# Reading a binder interface, one design at a time

The target is a G domain-containing protein from Burkholderiales; the sequence shown may be one domain of it.

Target sequence: MRKIFLITGFNNWGKTTLLSDLFGVKAFRKTVPQYYKGHPFLVMPQSNDDLLKKGYEDEFADRLEKFEKVNGRAKYIASAFCPTKEPSNNSIDILRELFKGDKIEILLLEHKWCGQAKLIIPEVSSFYSREKNVTLHSVSSKSAAGKLSQAQSIFNATLP

Starting binder, 70 residues: MKEKEPYPFKMKLKKKVTAEEYLNDPELKEKIREEIIEEFKKRFGEDIEVKEAFVIMVEDDGYVYVYVEV

Backbone model:
Amino acid sequence: MRKIFLITGFNNWGKTTLLSDLFGVKAFRKTVPQYYKGHPFLVMPQSNDDLLKKGYEDEFADRLEKFEKVNGRAKYIASAFCPTKEPSNNSIDILRELFKGDKIEILLLEHKWCGQAKLIIPEVSSFYSREKNVTLHSVSSKSAAGKLSQAQSIFNATLP
Amino acid sequence: MKEKEPYPFKMKLKKKVTAEEYLNDPELKEKIREEIIEEFKKRFGEDIEVKEAFVIMVEDDGYVYVYVEV
């Protein structure tokens, strides 16, 4: 099945920068796979905190269609994500609607960019406690370099 | 049940707390829960029964993001 890696945090938490650092690029074109240690990824750098639920789902569907027309089935997907629960932007509904039957690796960024805020990891983790296809990881570093190192460790442990 | 998913909202606590203090002090956690419920009722209605109230994020300026389930 597909593997989905969600770089997860609130607005301005460094999600897109971390994706760029992981894949070594500044932009994510819709038809071009981005490689992590030889694994071709579809990467969606936008998050549901910017696009809201409908916009996020529409953008994902567009990216997936364009990617698969050129590259075949997307087995690996990485995206920015926001752990929202308001009814109009419920992140659990996004997981169920877009990633049903997939293996989901959520990377929770504990610290906002430059350490200005801290997530209460146990409380946010509980949002996904009933989602059997979700594995939660904490990225505890405050620095961009530390965040990258920890995210790489998680990717390396979960990719074949 | 007929209730909707809860709403996170931002509020300023009367006293600034760290994530460690919140997680490791049950009396402080209960006081903060009461403060969240009071603020929620001010914004959304006095007659709403709250099932859960807790902090999901702390900021260095004394603001918190809170989660309320009704």

Every structure and every effect on binding described here is computed, read from how a structure prediction model judges the interface, and none has been measured.

## The second strand and its partners

The first design carries E5A/V55E/V58I/D60P. In the starting binder, Glu5, in a loop, only grazes the target's Pro87 and Asn90, and Val55, on the second strand, lightly touches Ile120 and Glu123. Val58 pairs backbone to backbone with the target's Lys118. Asp60, in the loop after the strand, does the same with Gln116 and also packs against it. What do the four mutations do together?

Prediction: the design is predicted to weaken binding strongly, so the starting binder remains the best design so far. Ile58 keeps its backbone bond and adds packing on the target's Ile120, but Pro60 loses the backbone bond to Gln116. Proline has no backbone N-H to offer, a likely part of the problem, though the four changes cannot be separated.

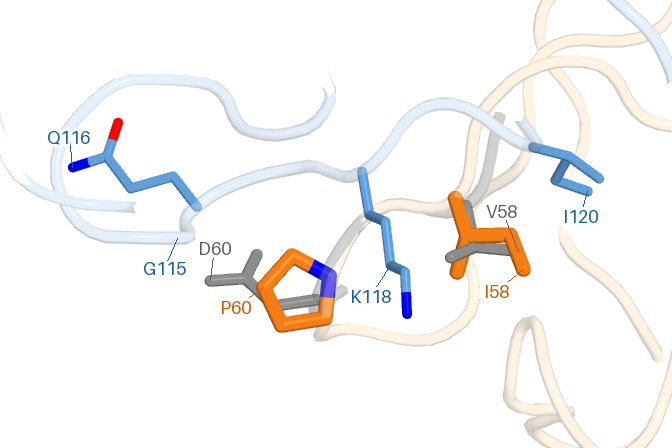
Close-up of V58I and D60P, with the old side chains in gray, the new ones in orange and the target's Gly115, Gln116, Lys118 and Ile120 in blue. Throughout, dashed lines are the polar contacts of just the one model drawn; the text follows the consensus of the predictions, so the two can differ.

Next, P6W/Y67D. Pro6, on the binder's first strand, packs on the target's Lys85. Tyr67, on the third strand, packs on that same lysine and on Phe127. Can a larger ring at 6 make up for a small acid at 67?

Prediction: this pair is predicted to be strongly deleterious, and the starting binder is kept. Trp6 still packs on the target's Lys85, while Asp67 hardly reaches Lys85 or Phe127. Probably the small, charged aspartate cannot replace the tyrosine's ring against Phe127.

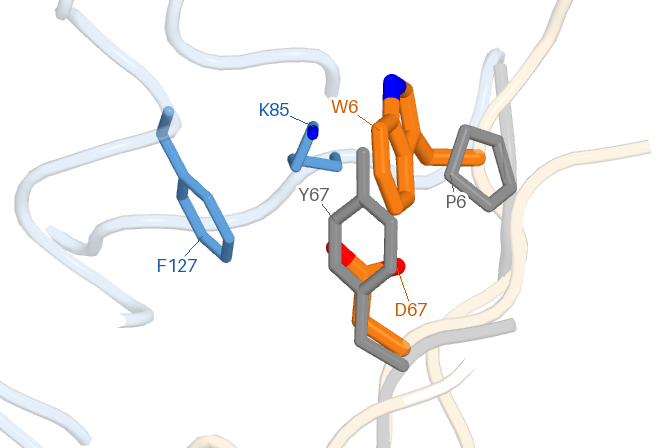
Close-up of P6W and Y67D, with the target's Lys85 and Phe127.

Now Y22I/V58Q. Tyr22, on the first helix, packs on the target's Ile120, and Val58 holds its backbone bond to Lys118. Does the interface tolerate an aliphatic side chain at 22 and a polar one at 58?

Prediction: binding is predicted to weaken by a large margin, and the mutations are dropped. The model settles on no reliable arrangement, so new contacts cannot be read. One plausible factor is the loss of tyrosine's aromatic ring beside the target's Ile120.

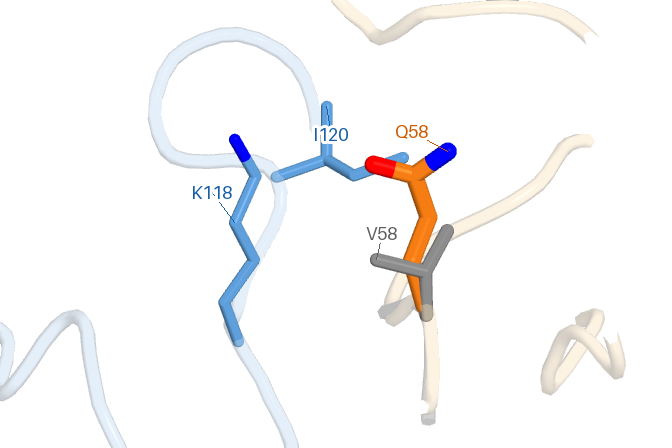
Close-up of V58Q, with the target's Lys118 and Ile120.

The next design, I56V/V58S, trims two residues of the same strand. Ile56 pairs backbone to backbone with the target's Ile120 and packs on Val124 and Phe127; Val58 has its backbone bond to Lys118. Is a little less bulk acceptable here?

Prediction: the design is predicted to be strongly deleterious, leaving the starting binder in place. Again the predicted placement is too uncertain to interpret contact by contact. Both new side chains are smaller, and serine is also more polar, so lost hydrophobic cover is a reasonable inference.

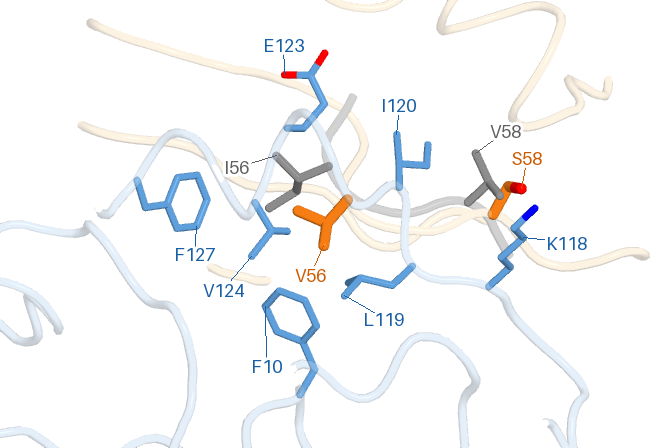
Close-up of I56V and V58S, with the target's Phe10, Lys118, Leu119, Ile120, Glu123, Val124 and Phe127.

Consider Y7L/L23A/D60Y/Y67F. Tyr7, on the first strand, has no lasting contact with the target. Leu23, on the first helix, packs on the target's Ile120 and Pro122. Asp60 bonds through its backbone to Gln116 and packs on it, and Tyr67 covers Lys85 and Phe127. What follows when all four change?

Prediction: the combination is predicted to weaken binding strongly, and none of it is carried forward. No dependable pose emerges. Alanine at 23 has less surface to offer the target's Ile120 and Pro122, which may contribute, but the design does not show which mutation matters most.

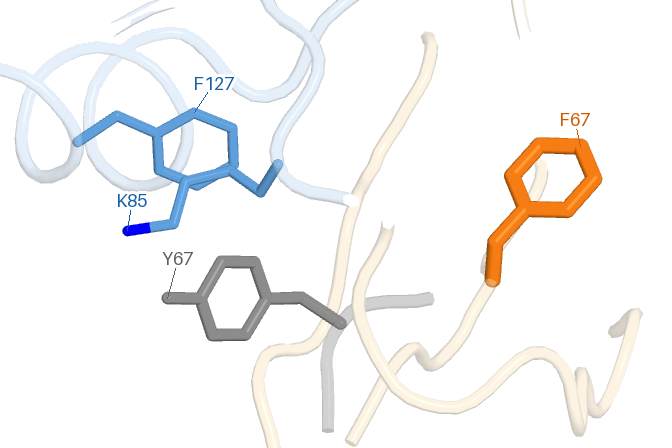
Close-up of Y67F, the variant laid onto the earlier design's pose, with the target's Lys85 and Phe127.

## The helices against the strand

Turn to A19W/E59K. Ala19, on the first helix, packs on the target's Lys118. Glu59, on the second strand, makes only light contact with the target's Gln116 and Ala117. Is there room for a large ring at 19, and does a reversed charge at 59 matter?

Prediction: the design is predicted to be strongly deleterious, so the starting binder stays. The model finds no trustworthy placement. Tryptophan is far larger than alanine, and crowding is a likely guess, although the charge reversal at 59 may share the blame.

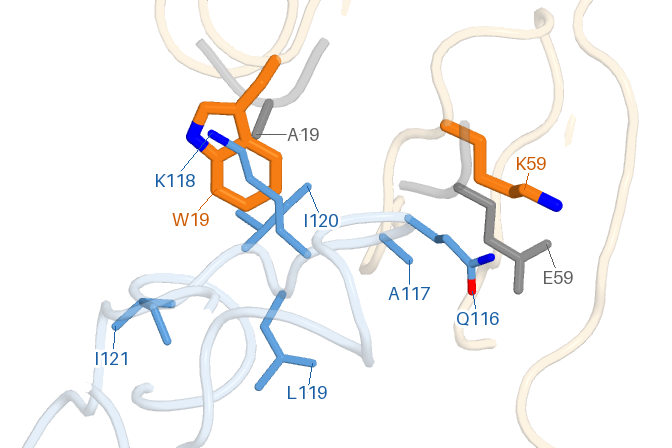
Close-up of A19W and E59K, with the target's Gln116, Ala117, Lys118, Leu119, Ile120 and Ile121.

What about A19I/E20D/F54D/M57W? Ala19 packs on the target's Lys118, while Glu20, its helix neighbor, has no steady contact. On the second strand, Phe54 packs on the target's Glu123 and Phe127, and Met57 on Phe10, Trp13 and Ala117. Can the strand take an acid at 54 and a wide ring at 57?

Prediction: a large loss of binding is predicted, and the starting binder is retained. The pose is unreliable. Asp54 would put a negative charge where a ring had sat beside the target's Glu123, an unfavorable exchange on general grounds, but the other three mutations blur the picture.

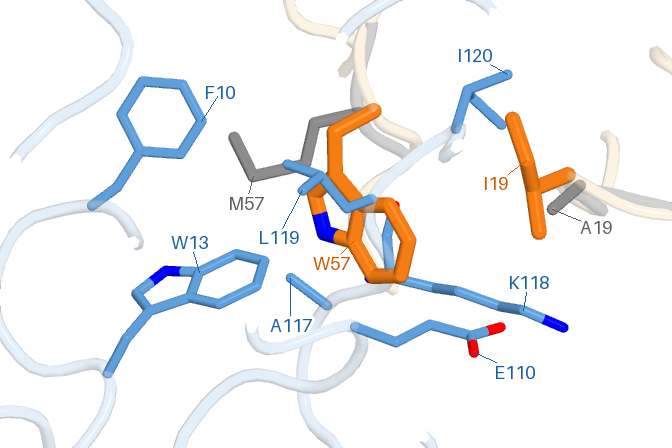
Close-up of A19I and M57W, the variant laid onto the earlier design's pose, with the target's Phe10, Trp13, Glu110, Ala117, Lys118, Leu119 and Ile120.

The pair F54L/I56E stays on this strand. Phe54 packs on the target's Glu123 and Phe127; Ile56 packs on Val124 and Phe127 and bonds through its backbone to Ile120. How much does the greasy character of these two positions count?

Prediction: the pair is predicted to be strongly deleterious and is set aside. No firm set of contacts can be assigned. Glu56 would place a charge against the target's hydrophobic Val124 and Phe127, the likeliest difficulty, though F54L also removes a ring.

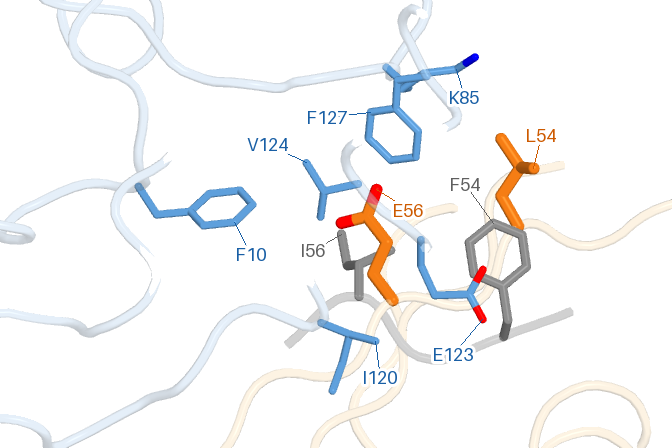
Close-up of F54L and I56E, the variant laid onto the earlier design's pose, with the target's Phe10, Lys85, Ile120, Glu123, Val124 and Phe127.

Then K4I/K29L. Lys4, in the loop near the start of the binder, has no lasting contact. Lys29, on the second helix, forms a salt bridge with the target's Glu123. Can leucine stand in for that lysine?

Prediction: binding is predicted to weaken strongly, and both lysines remain. Neither Ile4 nor Leu29 has a steady contact with the target. An uncharged leucine cannot form the salt bridge to Glu123, which probably explains much of the loss.

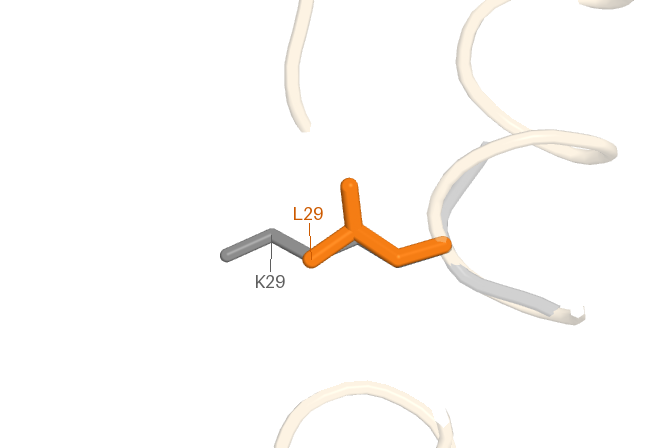
Close-up of K29L, the old binder laid onto the new pose, with no target residue close enough to be drawn.

## The binder's first residues and the strand's far end

In E5I/I56W, Glu5 starts with slight contact to the target's Pro87 and Asn90. Ile56 starts with its packing on Val124 and Phe127 and its backbone bond to Ile120. Does a much larger side chain at 56 gain more than it costs?

Prediction: the design is predicted to weaken binding, and the starting binder is kept. Trp56 does reach more of the target: it packs on Phe10, Lys85, Glu123, Val124 and Phe127, hydrogen-bonds to the backbone of Pro83 and keeps the backbone bond to Ile120. Yet the binder's Phe54 loses Glu123 and Phe127, and Tyr67 loses Phe127. The large ring probably displaces its neighbors.

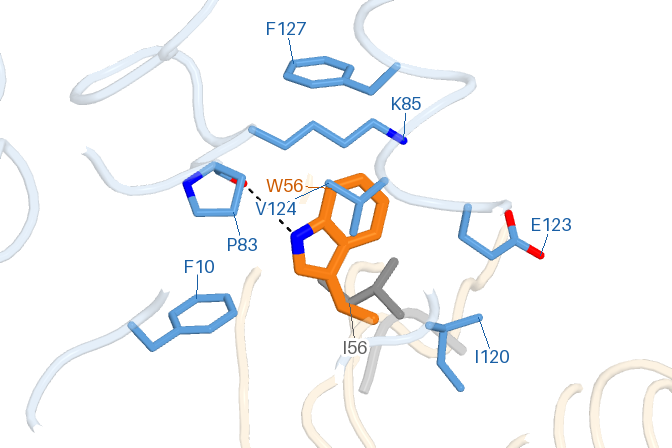
Close-up of I56W, with the target's Phe10, Pro83, Lys85, Ile120, Glu123, Val124 and Phe127.

The next design is E5D/Y7W/A19E/E59D. Glu5 and Glu59 touch the target only lightly, at Pro87 and Asn90 and at Gln116 and Ala117 respectively. Tyr7 has no steady contact, and Ala19 packs on Lys118. Might an acid at 19 profit from that lysine?

Prediction: it is predicted to be deleterious, and nothing is carried over. Glu19 does form a salt bridge with the target's Lys118, but it also sits near the like-charged Glu110, a possible offsetting cost. Asp5 bonds to the target's Ser88, Trp7 packs on Pro87 and Asp59 on Ala117. With so many gains, the contacts alone don't explain the result.

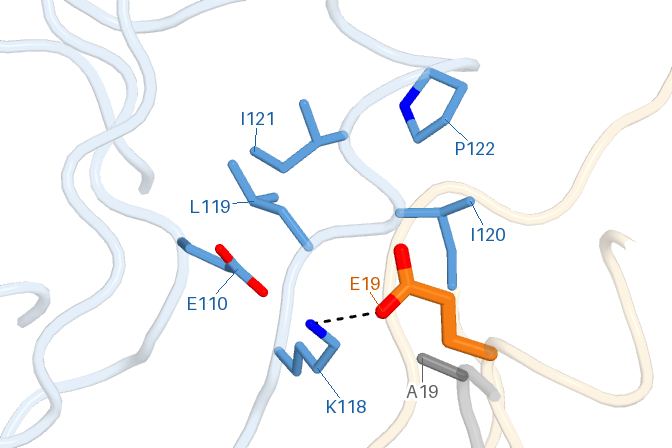
Close-up of A19E, with the target's Glu110, Lys118, Leu119, Ile120, Ile121 and Pro122.

Now V55I/D60N, two modest changes. Val55 barely meets the target's Ile120 and Glu123. Asp60 packs on Gln116 and shares a backbone bond with it. What can one extra carbon and one lost charge do?

Prediction: the pair is predicted to strengthen binding and becomes the best design so far. Ile55 now packs on the target's Ile120. Asn60 keeps its contacts with Gln116, and its side chain adds a hydrogen bond to the backbone of Gly115. Tyr22 also gains a hydrogen bond to Glu123, while Pro8 loses its packing on Glu86. Slightly more hydrophobic surface at 55 and a neutral polar group at 60 both seem to suit their surroundings.

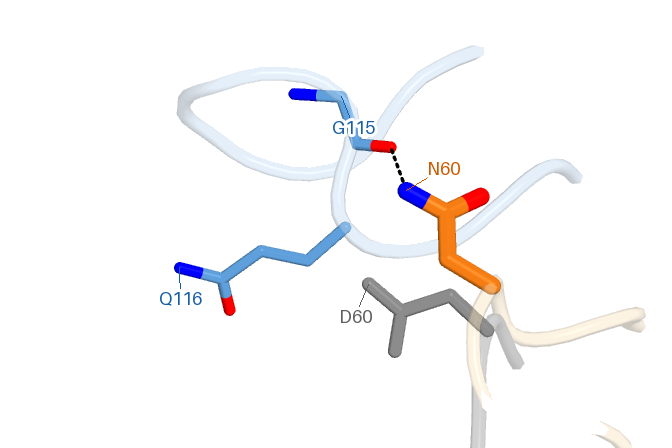
Close-up of D60N, with the target's Gly115 and Gln116.

## Tyr22 and the strand core

From this new best, take Y22T/E69D. Tyr22 packs on the target's Ile120 and Glu123 and hydrogen-bonds to that glutamate. Glu69, on the third strand, hardly touches Lys85. Can a small side chain with a hydroxyl replace the tyrosine?

Prediction: the design is predicted to be strongly deleterious, so Tyr22 and Glu69 stay. Thr22 only brushes the target's Ile120 and loses Glu123; Asp69 has no steady contact. Threonine is probably too small to do the tyrosine's work.

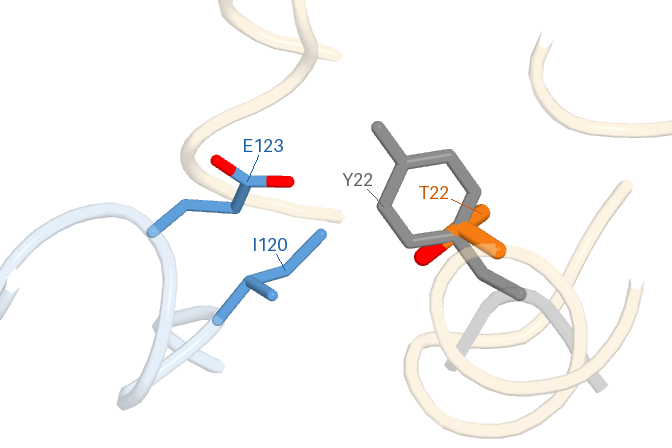
Close-up of Y22T, with the target's Ile120 and Glu123.

E5R/Y7L/E59D/E69Q mostly alters the edges. Glu5 grazes the target's Pro87, and Tyr7 now packs on it. Glu59 lightly touches Gln116 and Ala117, and Glu69 lightly touches Lys85. Are such marginal positions free to vary?

Prediction: taken together, they are predicted to weaken binding, and the best design so far is unchanged. Leu7 moves its packing to the target's Glu86, Asp59 packs on Ala117, and Arg5 and Gln69 hold nothing steadily. Elsewhere, Met57 loses Phe10 and Tyr67 loses Phe127. Those losses fit the outcome, but which mutation brings them about is unclear.

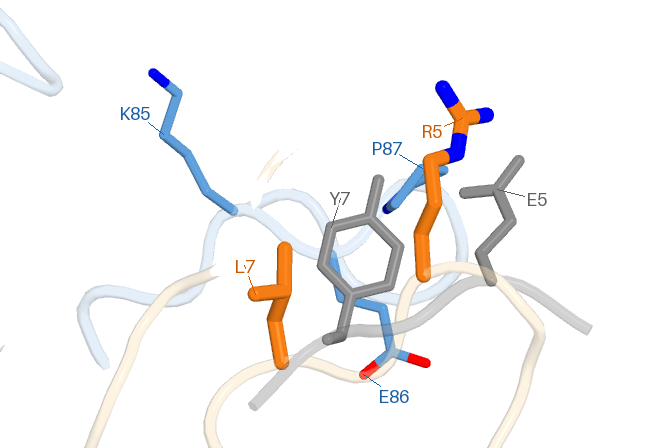
Close-up of E5R and Y7L, with the target's Lys85, Glu86 and Pro87.

V58T/Y67F makes two small swaps. In the best design so far, Val58 packs on the target's Ile120 besides its backbone bond to Lys118, and Tyr67 packs on Lys85 and Phe127. Is similar shape enough?

Prediction: the pair is predicted to be deleterious and is not adopted. Thr58 keeps the backbone bond but not the packing on Ile120; Phe67 keeps Lys85 but not Phe127. Threonine's added polarity plausibly hurts beside Ile120.

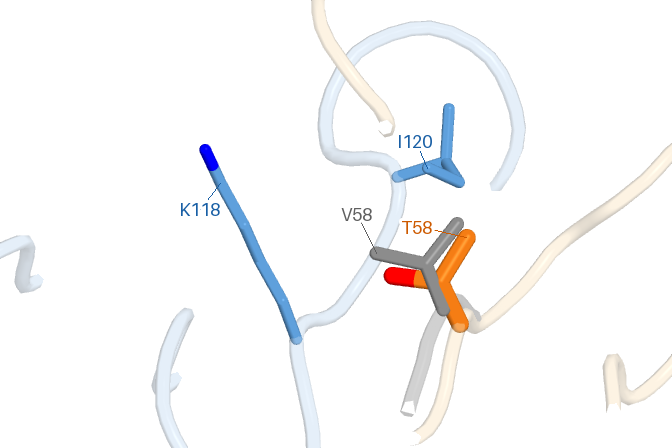
Close-up of V58T, with the target's Lys118 and Ile120.

Next comes E5Q/Y7E/A19M/I56T. Glu5 barely touches the target's Pro87, Tyr7 packs on it, and Ala19 packs on Lys118. Ile56 packs on Phe10 and Val124 and keeps its backbone bond to Ile120. Does the binder hold its position?

Prediction: it shifts on the target, and binding is predicted to weaken strongly; the mutations are discarded. Thr56 barely touches Ile120, Met19 packs on Ile120 instead of Lys118, and Gln5 and Glu7 make no steady contact. Leu23 and Ile55 lose Ile120, and Phe54 loses Glu123. Threonine's smaller, more polar side chain is a likely contributor.

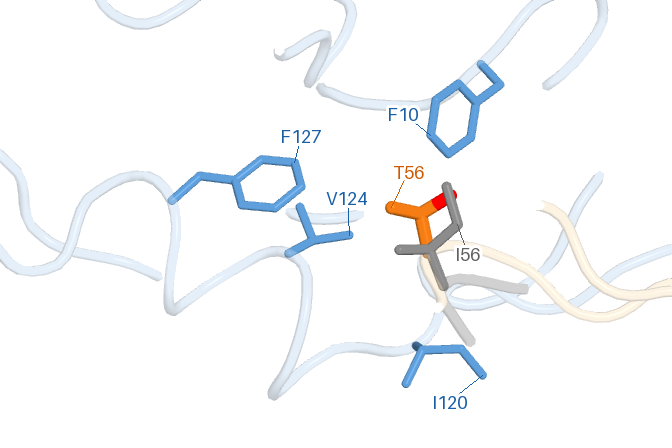
Close-up of I56T, with the target's Phe10, Ile120, Val124 and Phe127.

## The first and third strands

P8E/Y67H touches two outer strands. Pro8 has no steady contact in the best design so far, and Tyr67 packs on the target's Lys85 and Phe127. Is an acid welcome at 8, with Glu86 close by?

Prediction: the design is predicted to be beneficial and becomes the new best. Glu8 hydrogen-bonds to the target's Thr84 and to the backbone of Lys85, and packs on Thr84, Lys85 and Glu86, despite the like charge of Glu86. His67 keeps both of tyrosine's contacts. Pro6 regains Lys85, Met57 adds Leu119 and Tyr65 adds Phe10, while Tyr22 loses its packing on Glu123. A polar, acidic side chain probably suits the threonine and lysine here.

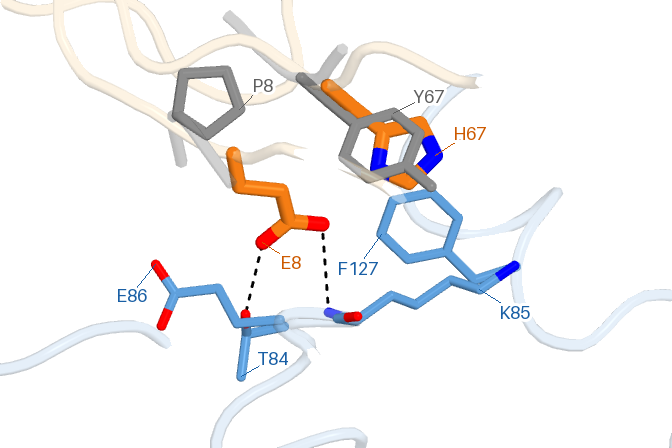
Close-up of P8E and Y67H, with the target's Thr84, Lys85, Glu86 and Phe127.

P6Y/D47G/V58L/Y65L builds on that. Pro6 packs on the target's Lys85. Asp47, in a loop, touches nothing steadily. Val58 packs on Ile120 and bonds through its backbone to Lys118. Tyr65, on the third strand, packs on Phe10 and hydrogen-bonds to Glu86. Is giving up that hydrogen bond affordable?

Prediction: the combination is predicted to strengthen binding and is carried forward. Tyr6 adds a hydrogen bond to its packing on the target's Lys85. Leu58 keeps both of valine's contacts, Leu65 keeps Phe10 but loses Glu86, and Gly47 still touches nothing. Lys4 gains Pro87 as Glu5 loses it, and Glu8 keeps only its bond to Thr84. Tyrosine's ring and hydroxyl, offering more than proline can, are a plausible source of the gain.

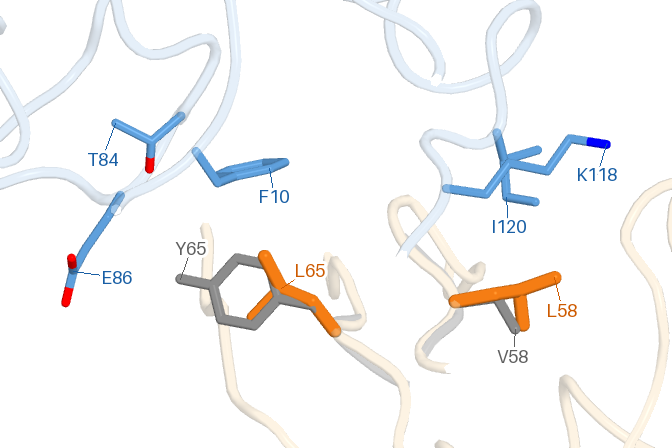
Close-up of V58L and Y65L, with the target's Phe10, Thr84, Glu86, Lys118 and Ile120.

With E8T/I55Y, Glu8 begins with its hydrogen bond to the target's Thr84, and Ile55 with its packing on Ile120. Can a shorter polar group and a larger ring serve as well?

Prediction: the pair is predicted to be strongly deleterious, and the best design so far stands. The binder's placement becomes uncertain, so replacement contacts can't be named. Threonine lacks glutamate's charge and length, and tyrosine is bulkier than isoleucine; either could matter.

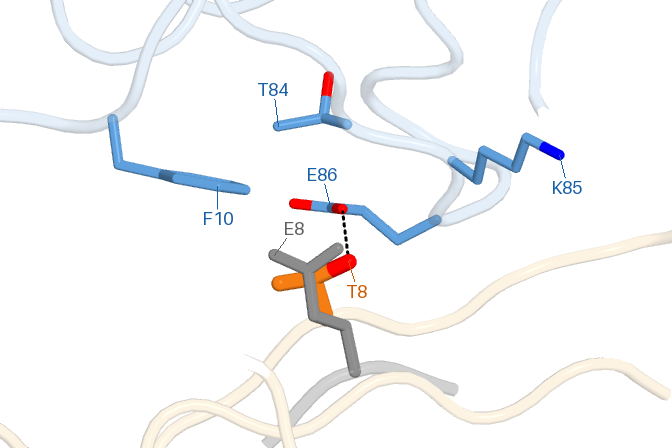
Close-up of E8T, with the target's Phe10, Thr84, Lys85 and Glu86.

The overall best is therefore the design completed by P6Y/D47G/V58L/Y65L, on top of V55I/D60N and P8E/Y67H. It is predicted to bind far better than the starting binder, with a confidently modelled interface.

Final binder: MKEKEYYEFKMKLKKKVTAEEYLNDPELKEKIREEIIEEFKKRFGEGIEVKEAFIIMLENDGYVLVHVEV

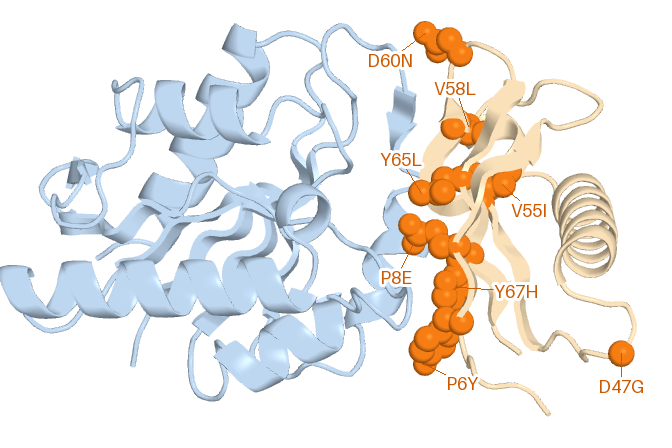
The whole final complex, with the target in pale blue, the binder in pale orange and the side chains that differ from the start as orange spheres.

## What this target wants from a binder

The predictions favor a second strand that pairs with the target's Gln116, Lys118 and Ile120 through its backbone and covers the nearby hydrophobic surface with its side chains. Position 56 favors isoleucine: valine, threonine, glutamate and tryptophan all appear in weaker designs. Phe54 and Met57 also look worth keeping. Position 58 suits valine or leucine, while the polar glutamine, serine and threonine all sit in weaker designs. Isoleucine is the favored choice at 55, and asparagine at 60.

On the helices, Tyr22 and Leu23 cover the target's Ile120, and Lys29 answers Glu123 with a positive charge. Ala19 is best left small, since every larger replacement comes in a weaker design. At the outer strands, the predictions favor tyrosine at 6 near Lys85, glutamate at 8 near Thr84, leucine at 65 against Phe10 and histidine at 67 between Lys85 and Phe127.

What to avoid is charge or added polarity against Ile120, Val124 and Phe127, proline where the backbone pairs with Gln116, and bulk that pushes neighbors away. More contacts do not guarantee a better prediction, as I56W shows. Because every design combines at least two mutations, these preferences for single positions remain inferences, best tested one mutation at a time.